# Editing a minibinder against a bacterial GCN5 N-acetyltransferase

Our starting design is a 64-residue minibinder that lays two helices against its target, a bacterial GCN5 N-acetyltransferase.

The target: MILETNRLLLRPWSETDTADLFSQASHHEVGPAAGWPVHQSVEESREIIKTVLSQPETYALVLKETGQVIGSIGLMLGKQGGLDLPDSEAELGYWLGQGFWGQGLVPEACQAILNYGFNQLDLEKIWCRSFAGNTKSLRVQEKLGFVYQYLLEDVHFPLIDEIRSERVSLLTREEWQSRKEKL

The starting binder: EKLSERLRRMARRFARAFFEFYDRIEDAEENGDGPSDEELEMLFFEYFFFRFMMSAIQRLEREE

Backbone model:
Amino acid sequence: MILETNRLLLRPWSETDTADLFSQASHHEVGPAAGWPVHQSVEESREIIKTVLSQPETYALVLKETGQVIGSIGLMLGKQGGLDLPDSEAELGYWLGQGFWGQGLVPEACQAILNYGFNQLDLEKIWCRSFAGNTKSLRVQEKLGFVYQYLLEDVHFPLIDEIRSERVSLLTREEWQSRKEKL
Amino acid sequence: EKLSERLRRMARRFARAFFEFYDRIEDAEENGDGPSDEELEMLFFEYFFFRFMMSAIQRLEREE
Repeated sequence: MILETNRLLLRPWSETDTADLFSQASHHEVGPAAGWPVHQSVEESREIIKTVLSQPETYALVLKETGQVIGSIGLMLGKQGGLDLPDSEAELGYWLGQGFWGQGLVPEACQAILNYGFNQLDLEKIWCRSFAGNTKSLRVQEKLGFVYQYLLEDVHFPLIDEIRSERVSLLTREEWQSRKEKL
Repeated sequence: EKLSERLRRMARRFARAFFEFYDRIEDAEENGDGPSDEELEMLFFEYFFFRFMMSAIQRLEREE
């Protein structure tokens, strides 16, 4: 599926996007950026596209002005996202390259994919998670109509034996349709 | 080597980077040095990237 906004094209990832992905994922910033997940080679980025970013309803964010891929957004349908959701529900996820933050691009992309999820995929509920204490993500979610539901405590991440809490928010089809916003 | 096992190794590396960064952010907040907007957006970038990886691994393991 291809979705369009004022500034963005949302389209499936292609292996031709490898260079753009590698550029964003291999970036090294001083200080706080030391935790940035770094792709160690172009081959690693290509593998991520072929496996991770090729999943159903996973889109590259393409800046229409330049043709550059600047991030990703997706709906992890049903059990695809690791939550035990029915097939009528999905989990929203997104990321944006560092150079493109602060321009309202994530909310713009979210409005397009949420409209598609509710109206074309007939989803009843779309969920979004965040780590506790992240107020910036909460503002984006609140603007879109997501409502905080609960704190998911003691989530185990077995890959690295970590335990963390996650905030869970919900947007229903009914809430989305009642907002009277233009998409 | 199975594709899911290669992805698990990459995901473990990314998760370590993410949680190390997350811990530095929390430590800074406890000391009154709240994170910048850039640090918060980077934390989300790492989090969702990791989440997409885990979704892919789980799907591949079901198919393998």

Every structure and binding outcome here is computed, not measured.

On helix 1, binder F19 nestles among target F131, F157, I160, E162 and R164, while binder R13 pairs with target E44. Helix 2 presses F45, F48, F49 and F52 against the target strand running from G93 to W95. Each round edits the best binder so far, which we call the template.

## Round 1: M10Y, F19Y, R51Y

For M10Y, F19Y and R51Y together, the predicted call is worse. Binder Y10 adds a hydrogen bond to target H39, but position 19 loses target F131, and position 51 trades its salt bridge to target E91 for packing. The losses may outweigh the gains, though we cannot single out one edit.

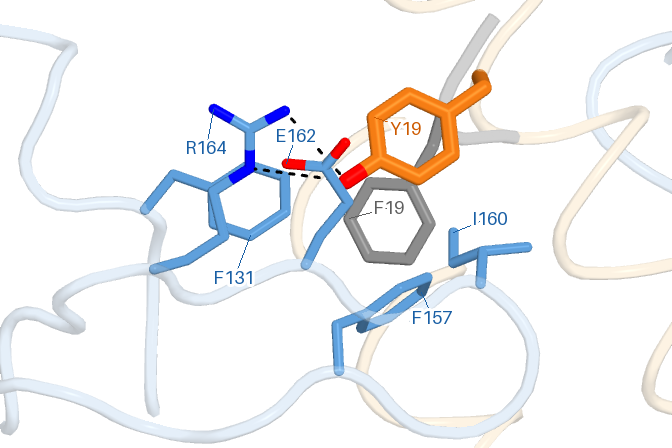
F19Y, with the old side chain gray, the new one orange, and target F131, F157, I160, E162 and R164 blue. In every panel, a dashed line is a polar contact in that particular model; the text follows the consensus of the predictions, so the two can differ.

## Round 2: Y47F, F48W

The Y47F, F48W mutant is classified, in prediction, as affinity-reducing. Without its hydroxyl, binder residue 47 loses its hydrogen bond to target E166 and touches only target F131. The larger W48 reaches additional target residues, L92, C128 and R129, which apparently does not compensate.

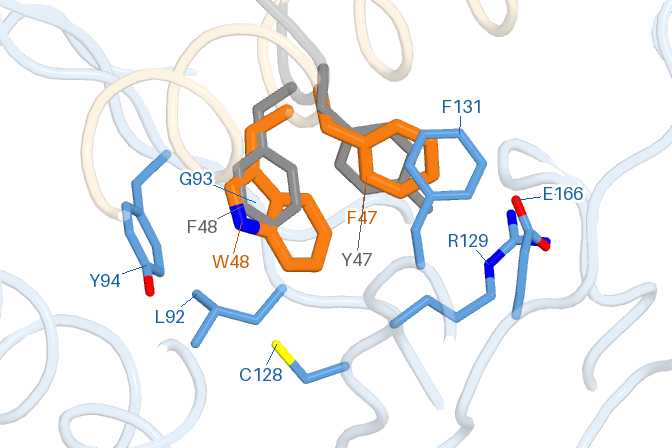
F48W and Y47F among target L92, G93, Y94, C128, R129, F131 and E166.

## Round 3: E20R

With E20R in place, the binder is predicted to hold the target as before. Neither glutamate nor arginine makes lasting contact here, which probably explains why reversing the charge matters so little. The starting design remains our template.

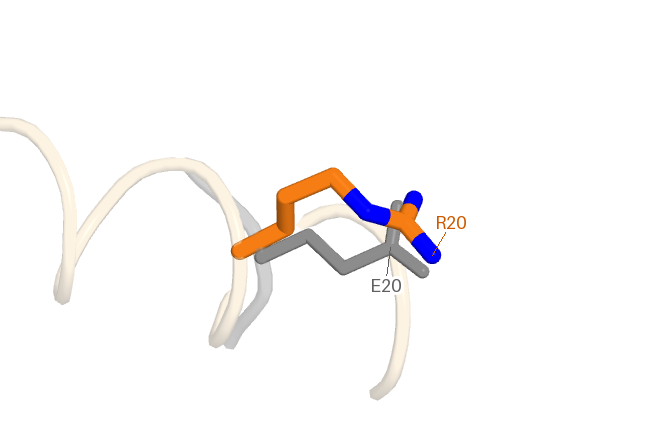
E20R, with no target residue near enough to draw.

## Round 4: R6N, F49M

In the R6N, F49M variant, modeled recognition of the target is intact. Binder position 6 gives up its salt bridge to target E47, and M49 keeps target W95 but lets go of I48. Those contacts may be dispensable, or offset by new packing along helix 1. We keep the template.

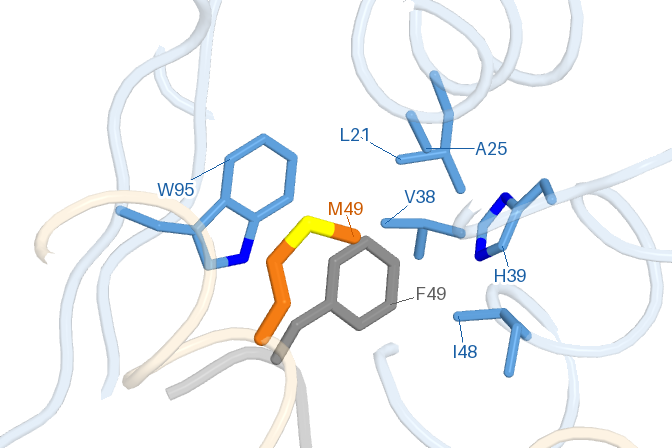
F49M near target V38, H39, I48 and W95.

## Round 5: E39D, M54F, Q58F

The E39D, M54F, Q58F variant is expected to lose affinity. Binder D39 only grazes target W101, and F58 finds no stable partner. Binder F54 adds target F157 to its contact with L159, while binder F50 loses L159, so the two rings may be competing for one patch.

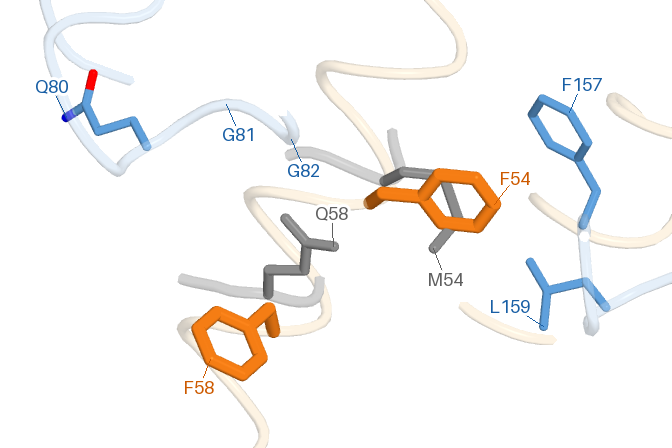
M54F and Q58F with target Q80, G81, G82, F157 and L159.

## Round 6: E29R, S36T

Here we model E29R with S36T, and the pair appears to enhance binding. Where binder E29 had no lasting contact, the longer arginine donates a hydrogen bond to the backbone of target G133. Binder loop position 36 stays unengaged, so the arginine is the likelier contributor, though it is not tested alone. Both edits enter the template.

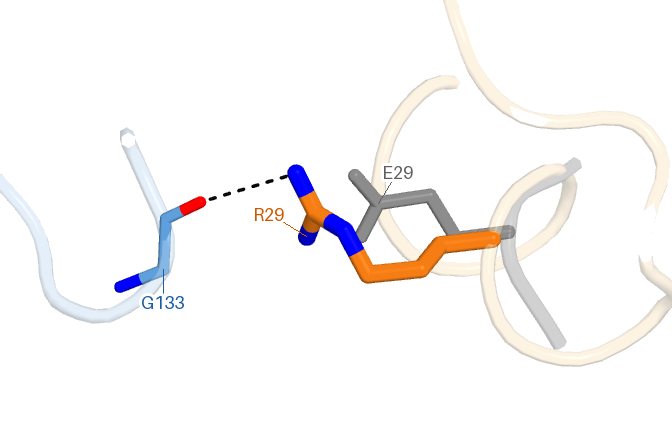
E29R beside target G133.

## Round 7: A17L, F44E, F50Y

For A17L, F44E and F50Y, the computed call is better. Binder F44 rested against target Y94 and S130; glutamate now forms hydrogen bonds with target Y94 and S137. A carboxylate plausibly suits those two hydroxyls better than a nonpolar ring does. Binder position 17 still only brushes the target, and Y50 keeps target F157 and L159. The credit belongs to the group, and all three go forward.

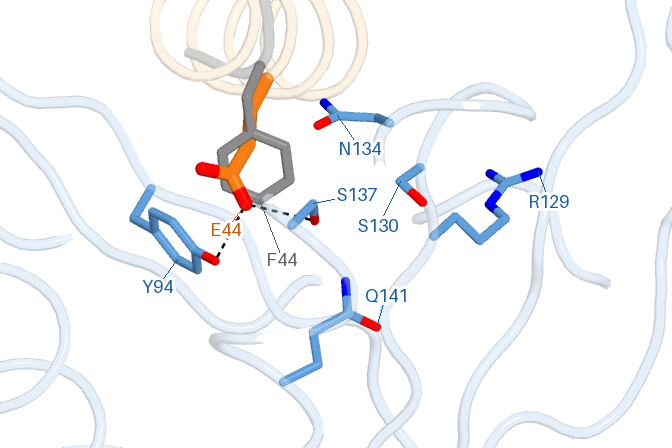
F44E among target Y94, R129, S130, N134, S137 and Q141.

## Round 8: F19Y, L40A

The F19Y, L40A mutant is predicted to be affinity-reducing. Binder Y19 loses target F157. The short A40 keeps its backbone hydrogen bond to target N134 but no longer packs against that residue. Thinner packing at either site could be responsible.

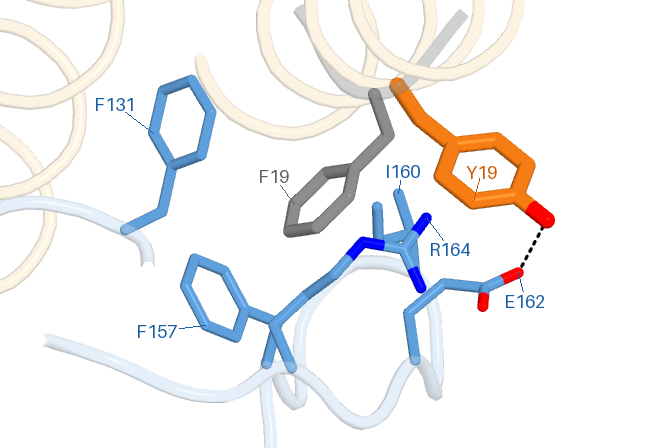
F19Y with target F131, F157, I160, E162 and R164.

## Round 9: R8H, F14L

Once R8H and F14L are made, the binder is expected to bind more loosely. Binder position 8 still touches target L159, while position 14 moves from target P37 to V38. Farther off, binder E44 loses its hydrogen bond to target Y94, and binder E46 leaves target W36. The cost may therefore be partly indirect.

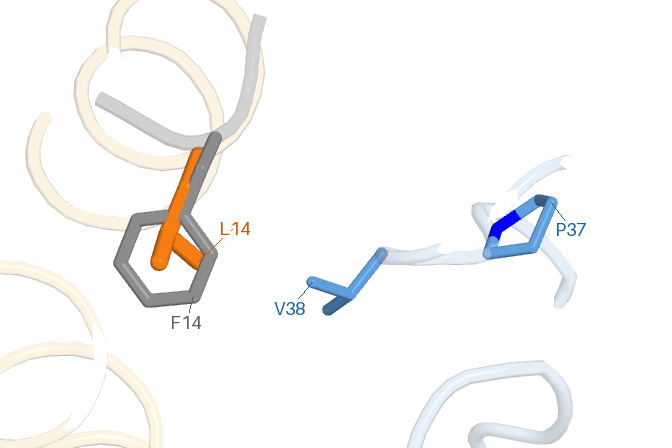
F14L beside target P37 and V38.

## Round 10: F48Y

With F48Y, predicted recognition is unchanged. The ring stays on target G93 and Y94, exchanging contact with target C128 for a hydrogen bond to the backbone of target R129. It looks like an even trade, and the template keeps F48.

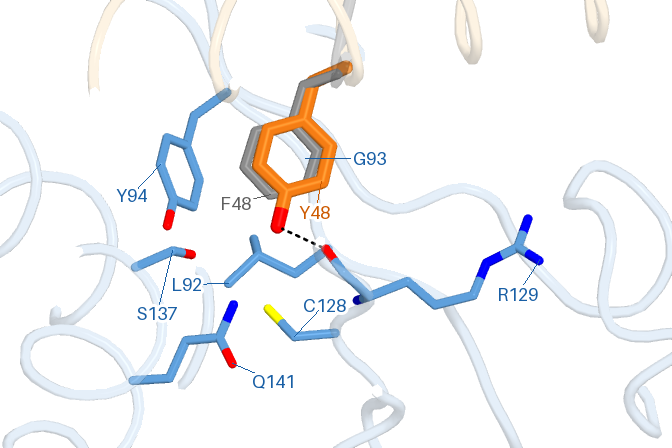
F48Y among target G93, Y94, C128 and R129.

## Round 11: E39R

The E39R variant is predicted to lose affinity. The glutamate had no steady partner and the arginine merely skims target P32, so local contacts do not explain this. Elsewhere, binder E44 again loses its bond to target Y94, and binder E46 its contact with target W36.

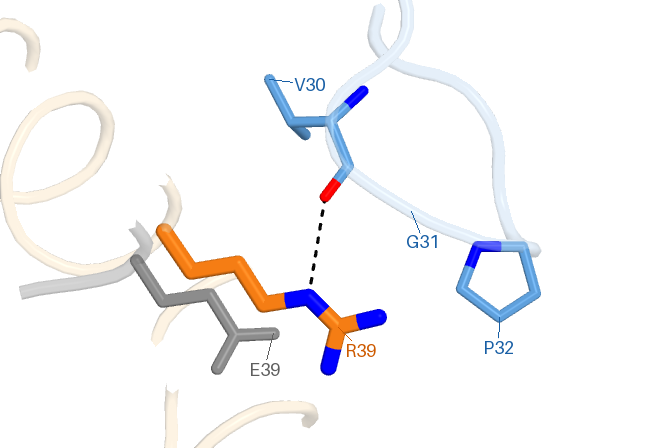
E39R near target V30, G31 and P32.

## Round 12: R13L, L40Q, A56M

Next we model R13L, L40Q and A56M, which appear to impair binding severely. Leucine cannot replace binder R13's salt bridge to target E44 or its hydrogen bond to target Q40. Binder Q40 loses target N134, and the bulkier M56 loses alanine's snug fit against target V52 and Q55, including a backbone hydrogen bond. The whole binder shifts, perhaps because three separate anchors are disturbed at once.

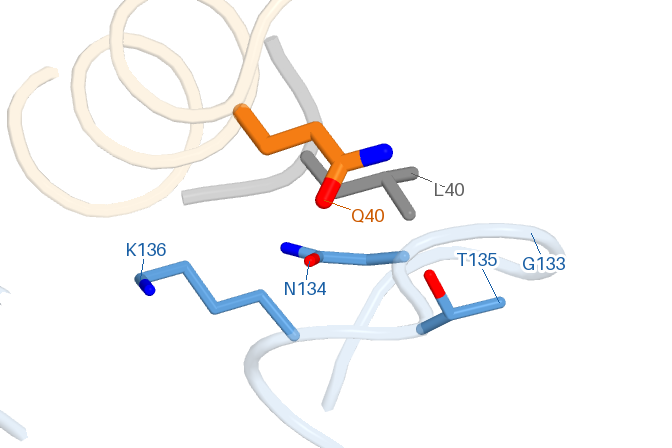
L40Q with target G133, N134, T135 and K136.

## Round 13: F19I, F52L

For F19I with F52L, the predicted call is worse. Binder I19 keeps the same neighbors, but L52 loses target G74 and G93. Glycines leave backbone exposed, and a flat ring may cover it better than leucine can. Binder E44 also loses both of its hydrogen bonds.

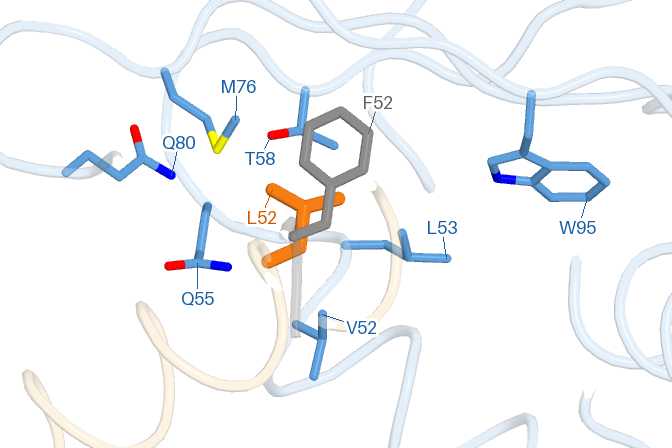
F52L among target V52, L53, Q55, M76 and W95.

## Round 14: Y22A, R51Q

The Y22A, R51Q mutant is computed to be affinity-neutral. Binder A22 keeps target F131 but loses R164. Binder Q51 gives up the salt bridge to target E91, yet also removes a positive charge from beside target R129, and those effects may cancel. Neither edit is retained.

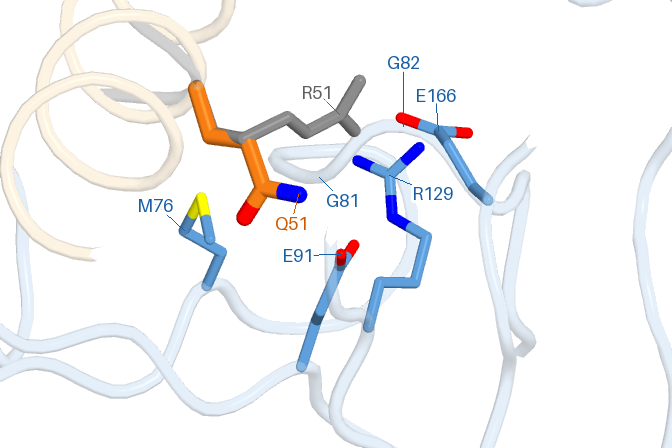
R51Q near target M76, E91, R129 and E166.

## Round 15: F18L

With F18L in place, the binder is predicted to bind more tightly. Both side chains rest on target F131, and binder R6 gains some packing against target E47. Leucine may simply fit more comfortably, but the contacts offer no clear explanation. F18L joins the template.

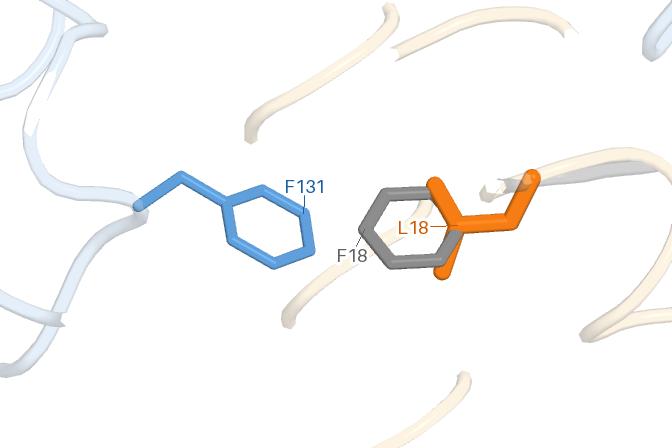
F18L beside target F131.

## Round 16: F45G, E46G

In the F45G, E46G variant, modeled recognition is poorer. Binder F45 was surrounded by target Y94, W95, L96, W101 and V106, and binder E46 lay against target W36. The glycines hardly reach the surface. Lost packing is the likely cause, and adjacent glycines may also loosen the helix.

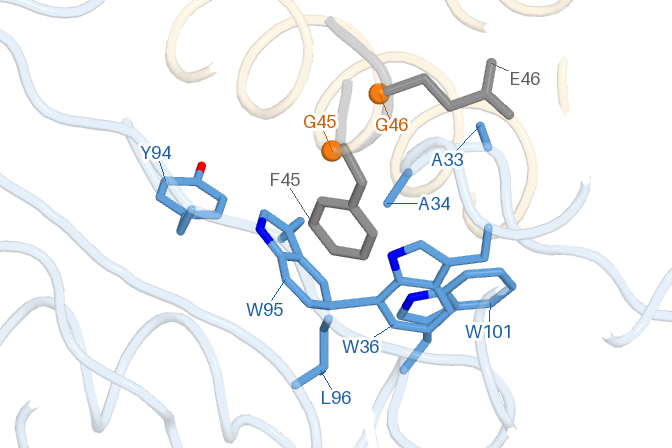
F45G and E46G with target A33, A34, W36, Y94, W95, L96 and W101.

## What this target wants

The best design is the template from round 15, carrying A17L, F18L, E29R, S36T, F44E and F50Y. It is predicted to bind far better than the start, with a confidently modeled interface.

Its sequence: EKLSERLRRMARRFARLLFEFYDRIEDARENGDGPTDEELEMLEFEYFFYRFMMSAIQRLEREE

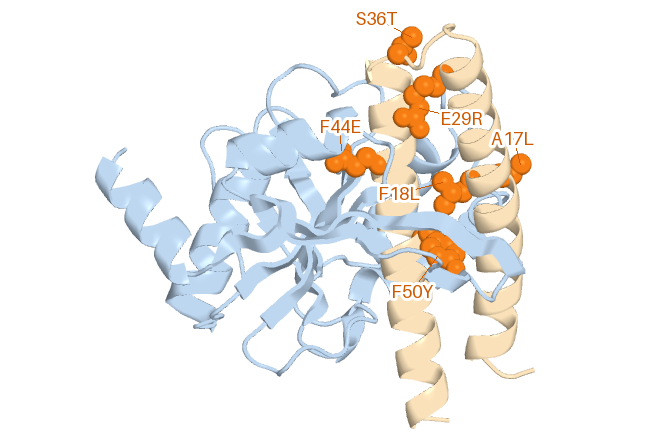
The final complex, with the target pale blue, the binder pale orange, and side chains that differ from the start as orange spheres.

The predictions favor an aromatic core on helix 2: binder F45 and F52 against the target's G93 to W95 strand, phenylalanine or tyrosine at 48, and Y47 offering its hydroxyl to target E166. On helix 1, they favor leucine at 18 and keeping phenylalanine at 14 and 19.

Around that core, they favor well-matched polar groups: binder E44 between target Y94 and S137, binder R13 against target E44, and arginine at 29, although its bond to target G133 is not a steady feature of the final model. Binder L40, E46 and the small A56 also seem worth keeping, while positions 6, 20, 22, 49 and 51 each tolerate at least one substitution.

Most edits come in groups, so many of these preferences remain inferences. With that caution, the predictions argue against stripping core side chains to glycine, placing arginine at 39, adding bulk at 54 or 56, and making any edit, however distant, that pulls binder E44 from its hydrogen bonds.